Nanobody substitutions against the archaeal UPF0235 protein EYG36_05570

The target is UPF0235 protein EYG36_05570, or possibly one domain of it: MPPDWLREADGASILDIYVQASANKTEIIGIEPWRERLKISVTARPRGGEANREVLQALAEWTGARASELSIVSGHSSRRKSVRIERIGPSRINALLED

The starting nanobody, numbered sequentially rather than by an antibody scheme: EVQLVESGGGVVQPGGSLRLSCAASGFTISEHDMYWYRQAAGIERELIASIDYDGETFYVKSVKGRFTISRDNSENTMYLQMNSLRAEDTGLYYCAKPRPIYSPGVGHPSGRNPYWGQGTLVTVSS

Predicted structure:
Amino acid sequence: MPPDWLREADGASILDIYVQASANKTEIIGIEPWRERLKISVTARPRGGEANREVLQALAEWTGARASELSIVSGHSSRRKSVRIERIGPSRINALLED
Amino acid sequence: EVQLVESGGGVVQPGGSLRLSCAASGFTISEHDMYWYRQAAGIERELIASIDYDGETFYVKSVKGRFTISRDNSENTMYLQMNSLRAEDTGLYYCAKPRPIYSPGVGHPSGRNPYWGQGTLVTVSS
Repeated sequence: MPPDWLREADGASILDIYVQASANKTEIIGIEPWRERLKISVTARPRGGEANREVLQALAEWTGARASELSIVSGHSSRRKSVRIERIGPSRINALLED
Repeated sequence: EVQLVESGGGVVQPGGSLRLSCAASGFTISEHDMYWYRQAAGIERELIASIDYDGETFYVKSVKGRFTISRDNSENTMYLQMNSLRAEDTGLYYCAKPRPIYSPGVGHPSGRNPYWGQGTLVTVSS
């Protein structure tokens, strides 16, 4: 069954994420089934745009995507965000989670 | 070195209460997500409760309203208060510290299992 937090759109992936700001480390934490989102911690404060940049940079590094291939498509000022990653399909994201 | 030690298990009658403790060392418990799992005989461990870095809590339906997770940061200890215990709550209870999937600059950590304690046994019987 396809996961609720990960969708395909035109060869890209849409990830529903939950962002915990002001953390001690930036990390891709894991899937939270009760939120149906990928949890990501960042060190930046919750406001000012720095958290969003940190999230995109961590996702780019994790997936191997270029920074220009990632964008926030909803939730710019919310802990609950959706991120589009161009040219990477859900099967590649799932492979990263399994390994 | 991360260590987790569960305690407070025992034998209790249905309707009774127990408070489990999870003493942490090698890290600061308030800086991490922390989980309680339980395992009945012959069944896989199941997540039953969690507490986020921010203090937000989650409980599975079978324990919601009966169990309460909390922390004492000065003692670096997490607790699980278990009320209105039932026979189906019998099992080995573990606290856990999850391992992240990916840390920038470090990559994927070796091993995918959470850090676990040895567990504390809870038996609910008449």

All structures and outcomes here come from computer predictions, and none is measured in a laboratory.

The starting nanobody is the first template. Its E31, in CDR1, hydrogen bonds to and rests against target N24. What does E31A do?

Result: Predicted binding is about the same, so the template stays. Alanine only grazes target Q20 and N24, suggesting that the glutamate's hydrogen bond adds little.

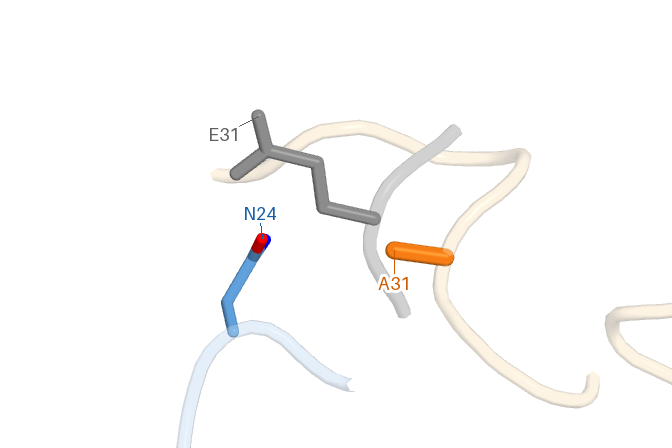
E31A beside target N24, with the old side chain in gray, the new one in orange and target residues in blue. Throughout, dashed lines are the polar contacts of just the one model drawn; a bond that most other predictions lack is treated as absent in the text.

In CDR3, Y102 pairs its backbone with target I28, lies against I28, E61 and W62, and hydrogen bonds to E61. How does Y102F fare?

Result: The substitution is predicted to be tolerated, but is not kept. Phenylalanine preserves the pairing and packing without the bond to target E61, so the hydroxyl seems dispensable.

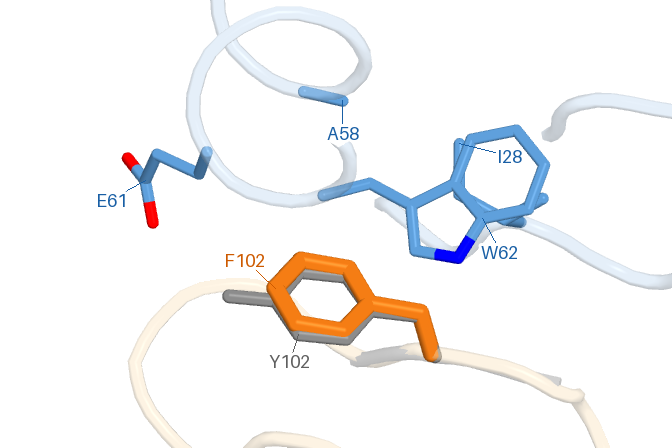
Y102F among target I28, A58, E61 and W62.

Binder I101 pairs its backbone with target I28 and I29 and touches G30, W62 and L97. Y102 also pairs with target I28, while R112 hydrogen bonds to the backbone of target L97 and D99. What follows from I101L+Y102I+R112F, all in CDR3?

Result: The mutant is far less likely to bind, by the model, and is dropped. It cannot be placed reliably on the target, so its contacts offer no explanation and no single substitution can be blamed.

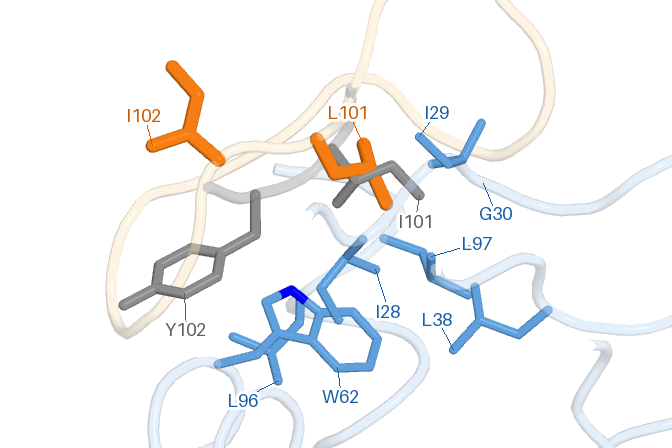
I101L+Y102I near target I28, I29, W62 and L97.

E56, in CDR2, forms a salt bridge with target R35. What happens with E56F?

Result: Predicted binding hardly changes, and the template stands. The ring only brushes target R35. Binder D52 also pairs with that arginine, which may make the lost bridge expendable.

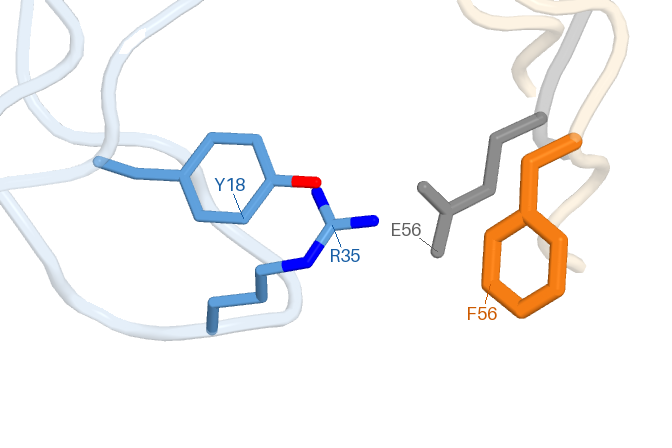
E56F near target Y18 and R35.

Y35, in CDR1, makes glancing contact with target W34. How does Y35L compare?

Result: By the model, this mutant is about as likely to bind, and it is not adopted. Leucine has no lasting target contact, but there is apparently little to lose here in this template.

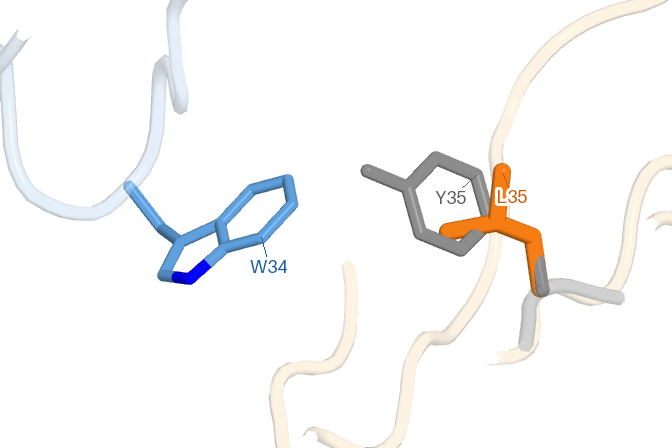
Y35L beside target W34.

P98, in CDR3, makes no consistent contact with the target. What is the effect of P98M?

Result: Predicted binding is much stronger, and the mutant becomes the template. Methionine reaches target I29 and G30, and binder Y35 now rests on target P33, although a few contacts elsewhere fade. The long, flexible, nonpolar side chain probably covers a patch of target strand that proline cannot reach.

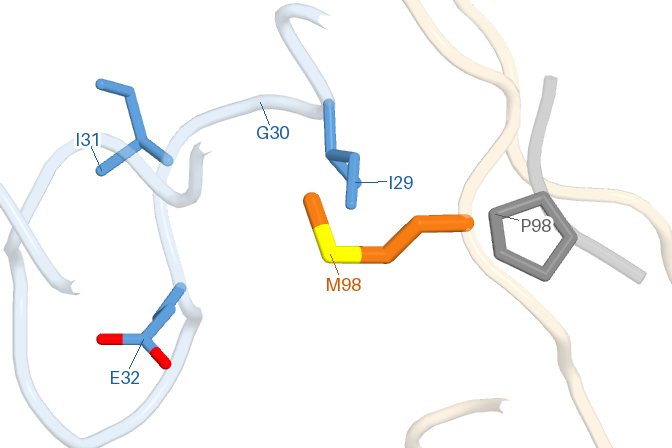
P98M alongside target I29, G30, I31 and E32.

In this template, binder I101 pairs its backbone with target I28 and I29 and sits against I28 and W62. What does I101V do?

Result: It is predicted to be tolerated, and the template is unchanged. Valine keeps the pairing and touches target W62 and L97, so a smaller side chain appears sufficient.

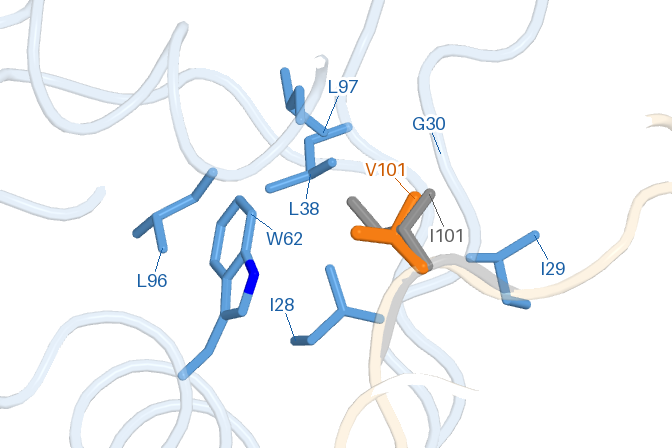
I101V among target I28, I29, W62 and L97.

Binder D33, in CDR1, forms a salt bridge with target K39 near the like-charged E32. Y102 lies against target I28, E61 and W62, and P104 against target T26 and A58. How does D33W+Y102F+P104A fare?

Result: The combination is predicted to impair binding severely and is discarded. W33 contacts target Y18, E32 and K39, F102 keeps its packing, and A104 pairs its backbone with target T26. Binder M98, however, loses target I29 and G30. Since Y102F alone is tolerated earlier, suspicion falls on the other two, particularly the trade of a salt bridge for a bulky ring, but neither is tested separately.

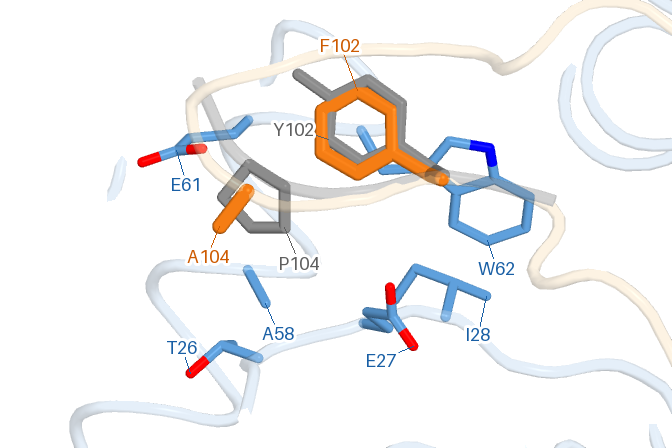
Y102F+P104A near target T26, I28, A58, E61 and W62.

P104, in CDR3, rests on target T26 in a loop and A58 in a helix. What happens with P104I?

Result: The substitution is predicted to improve binding and joins P98M in the template. Isoleucine touches target T26, A58 and E61 and makes a backbone hydrogen bond with T26, while neighboring CDR3 residues gain packing. Unlike proline, it has a backbone NH to donate, and this probably helps along with its larger nonpolar surface.

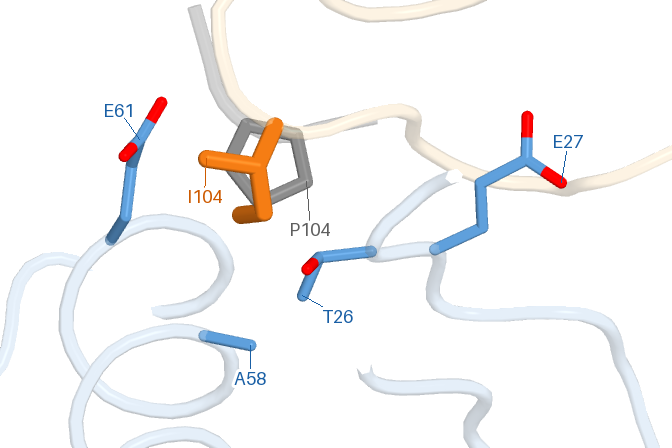
P104I among target T26, E27, A58 and E61.

S110, in CDR3, has no persistent target contact. What does S110P do?

Result: Predicted binding stays level, and serine is retained. Proline does not engage the target either, and the loop seems to accommodate its rigidity.

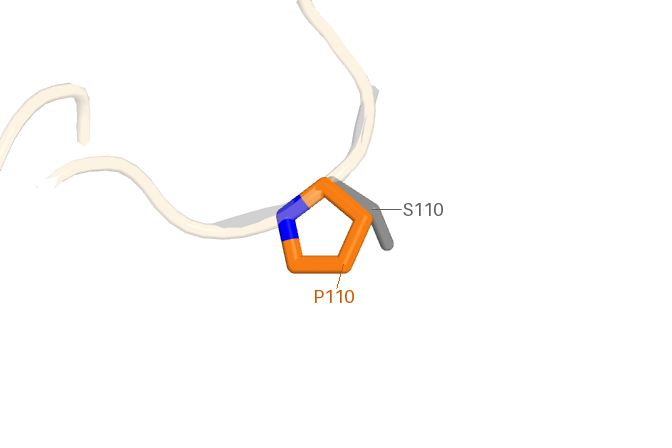
S110P, with no target residue near enough to show.

R99, in CDR3, only skims target I29. How does R99Y compare with the template?

Result: Predicted binding is much weaker, so arginine stays. Tyrosine also just skims target I29, but binder M98 loses its contacts with target I29 and G30, and binder E31 its backbone hydrogen bond to target Q20. The arginine may support the shape of the binding loops.

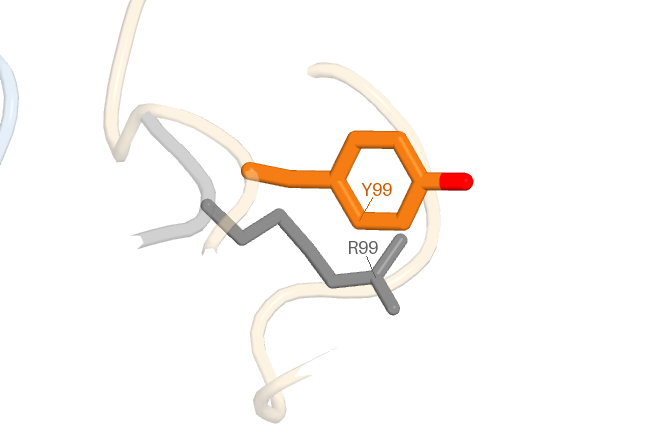
R99Y, with no target residue close enough to draw.

Binder H32, in CDR1, has no stable target contact. I101 pairs with target I28 and I29 and touches W62, while H108 grazes target W62, L96 and D99. What follows from H32N+I101L+H108P?

Result: The set is predicted to be tolerated, but is not carried forward. Neither N32 nor P108 engages the target. L101 gives up target W62 yet keeps the backbone pairing, which may be what matters. I101L alone is thus an unlikely explanation for the outcome of I101L+Y102I+R112F.

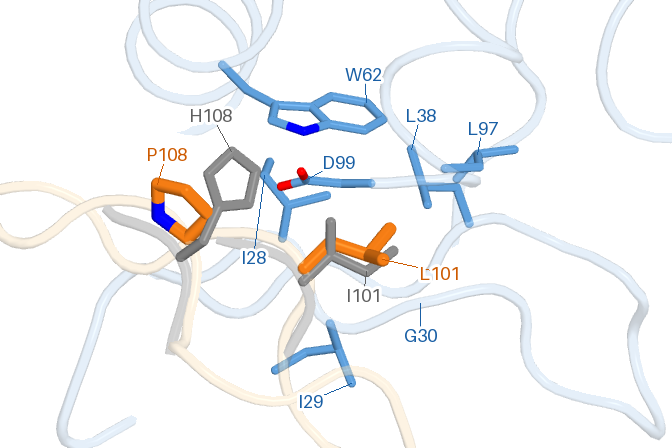
I101L+H108P near target I28, I29, W62, L97 and D99.

F58, in CDR2, leans on target W34, while binder I101 and Y102 pair with the target strand at I28 and I29. What is the effect of F58M+I101D+Y102M?

Result: This set is predicted to be highly damaging and is rejected. M58 still meets target W34, but D101 and M102 lose the strand pairing, and binder S103 lets go of target E27. A charge in nonpolar surroundings at 101 and the missing ring at 102 are both plausible causes.

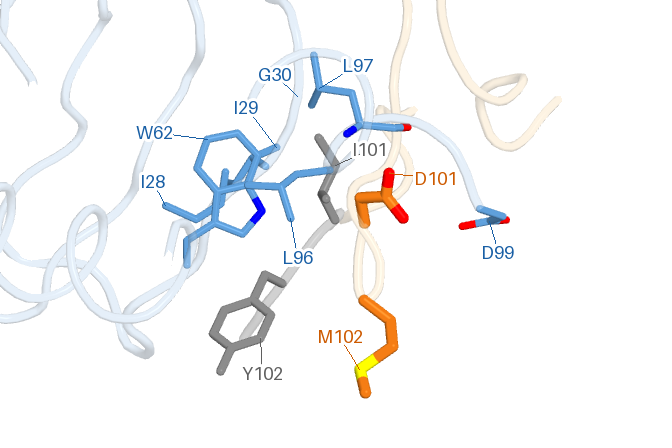
I101D+Y102M near target I28, I29, W62 and L97.

Besides pairing through its backbone, binder I101 contacts target I29, G30 and W62. What happens with I101A?

Result: Predicted binding is essentially unchanged, and isoleucine remains. Alanine loses the packing but still pairs with target I28 and I29, suggesting that the backbone counts for more here than side-chain size.

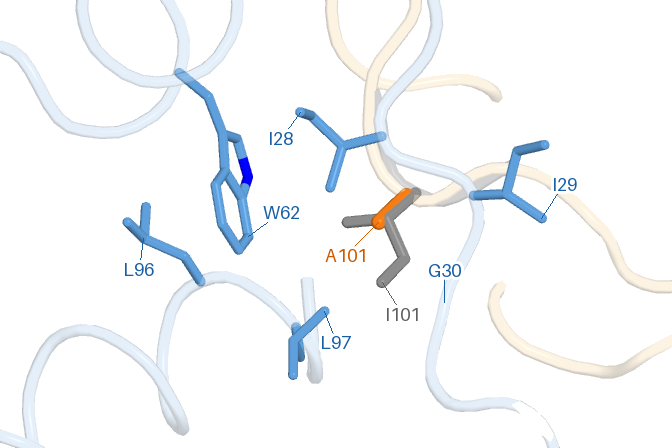
I101A among target I28, I29, G30 and W62.

Binder E31 hydrogen bonds to target N24 and, through its backbone, to Q20. In CDR3, H108 lightly touches target W62, L96 and D99, and N113 has no regular target contact. How does E31D+H108P+N113G fare?

Result: The mutant is more likely to bind, by the model, and becomes the template. D31 keeps the same bonds, and neither P108 nor G113 holds the target, so the contacts do not explain the gain. Altered loop shape is possible, but no one substitution can take the credit.

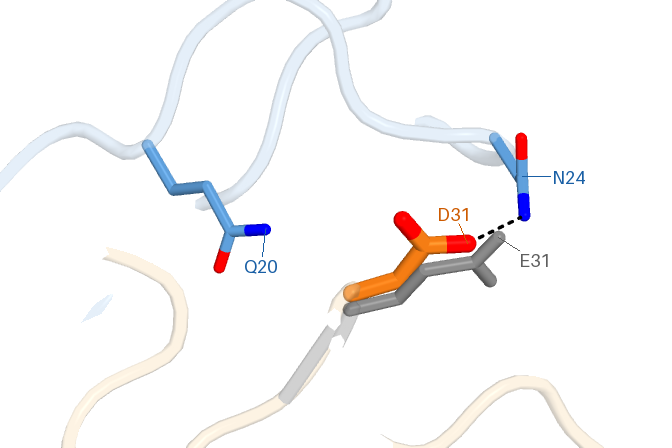
E31D beside target Q20 and N24.

Binder Y35 rests on target P33, F58 lies against target W34 and R35, and the G105 backbone hydrogen bonds to target E61. What does Y35A+F58P+G105F do?

Result: Predicted binding is far weaker, and the template is retained. A35 and F105 lose their target contacts, P58 keeps only target W34, and binder M98 comes away from target I29 and G30. Lost aromatic packing or backbone strain, from adding proline or replacing glycine, could each contribute.

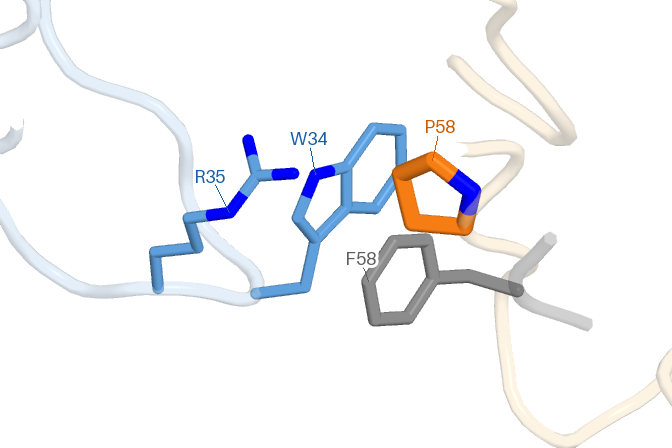
F58P beside target W34 and R35.

Binder E56 still forms its salt bridge with target R35. How does E56Y compare?

Result: The substitution is predicted to be neutral and is not kept. Like phenylalanine, tyrosine scarcely reaches target R35, again suggesting that this bridge is optional.

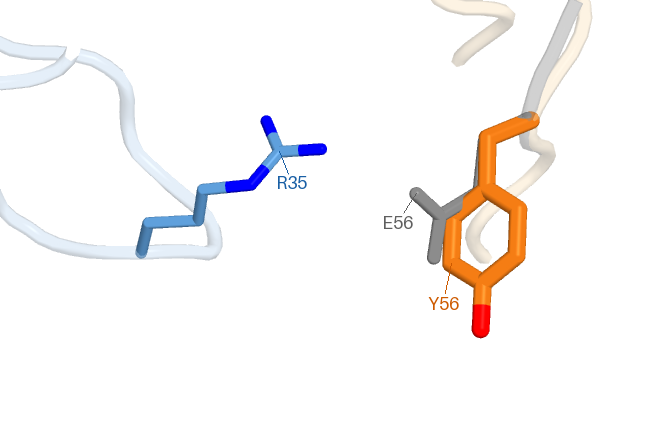
E56Y beside target R35.

The best design overall carries E31D+P98M+P104I+H108P+N113G, and its predicted binding is much stronger than that of the starting nanobody: EVQLVESGGGVVQPGGSLRLSCAASGFTISDHDMYWYRQAAGIERELIASIDYDGETFYVKSVKGRFTISRDNSENTMYLQMNSLRAEDTGLYYCAKMRPIYSIGVGPPSGRGPYWGQGTLVTVSS

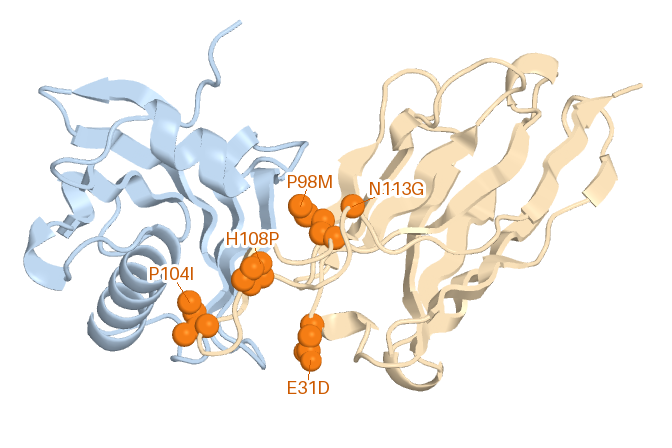
The final complex, with the target in pale blue, the binder in pale orange and side chains that differ from the start as orange spheres.

The predictions favor a CDR3 whose backbone pairs with target T26, I28 and I29 through binder positions 101, 102 and 104. The clearest gains come from nonpolar side chains: methionine at 98, over target I29 and G30, and isoleucine at 104, against target T26, A58 and E61. Binder position 101 accepts aliphatic residues from alanine to leucine, and 102 accepts tyrosine or phenylalanine.

Elsewhere, the favored design sets aromatic Y35 and F58 against target P33 and W34, and acidic D33, D52 and D54 against target K39, R35 and R79, though the individual worth of these contacts is not established. Binder positions 31, 56 and 110 appear permissive.

The predictions argue against R99Y and other changes that pull binder M98 off the target strand. They also disfavor, on evidence from combined substitutions only, a charge at binder position 101, a nonaromatic residue at 102, bulky rings at 33 or 105, and proline at 58.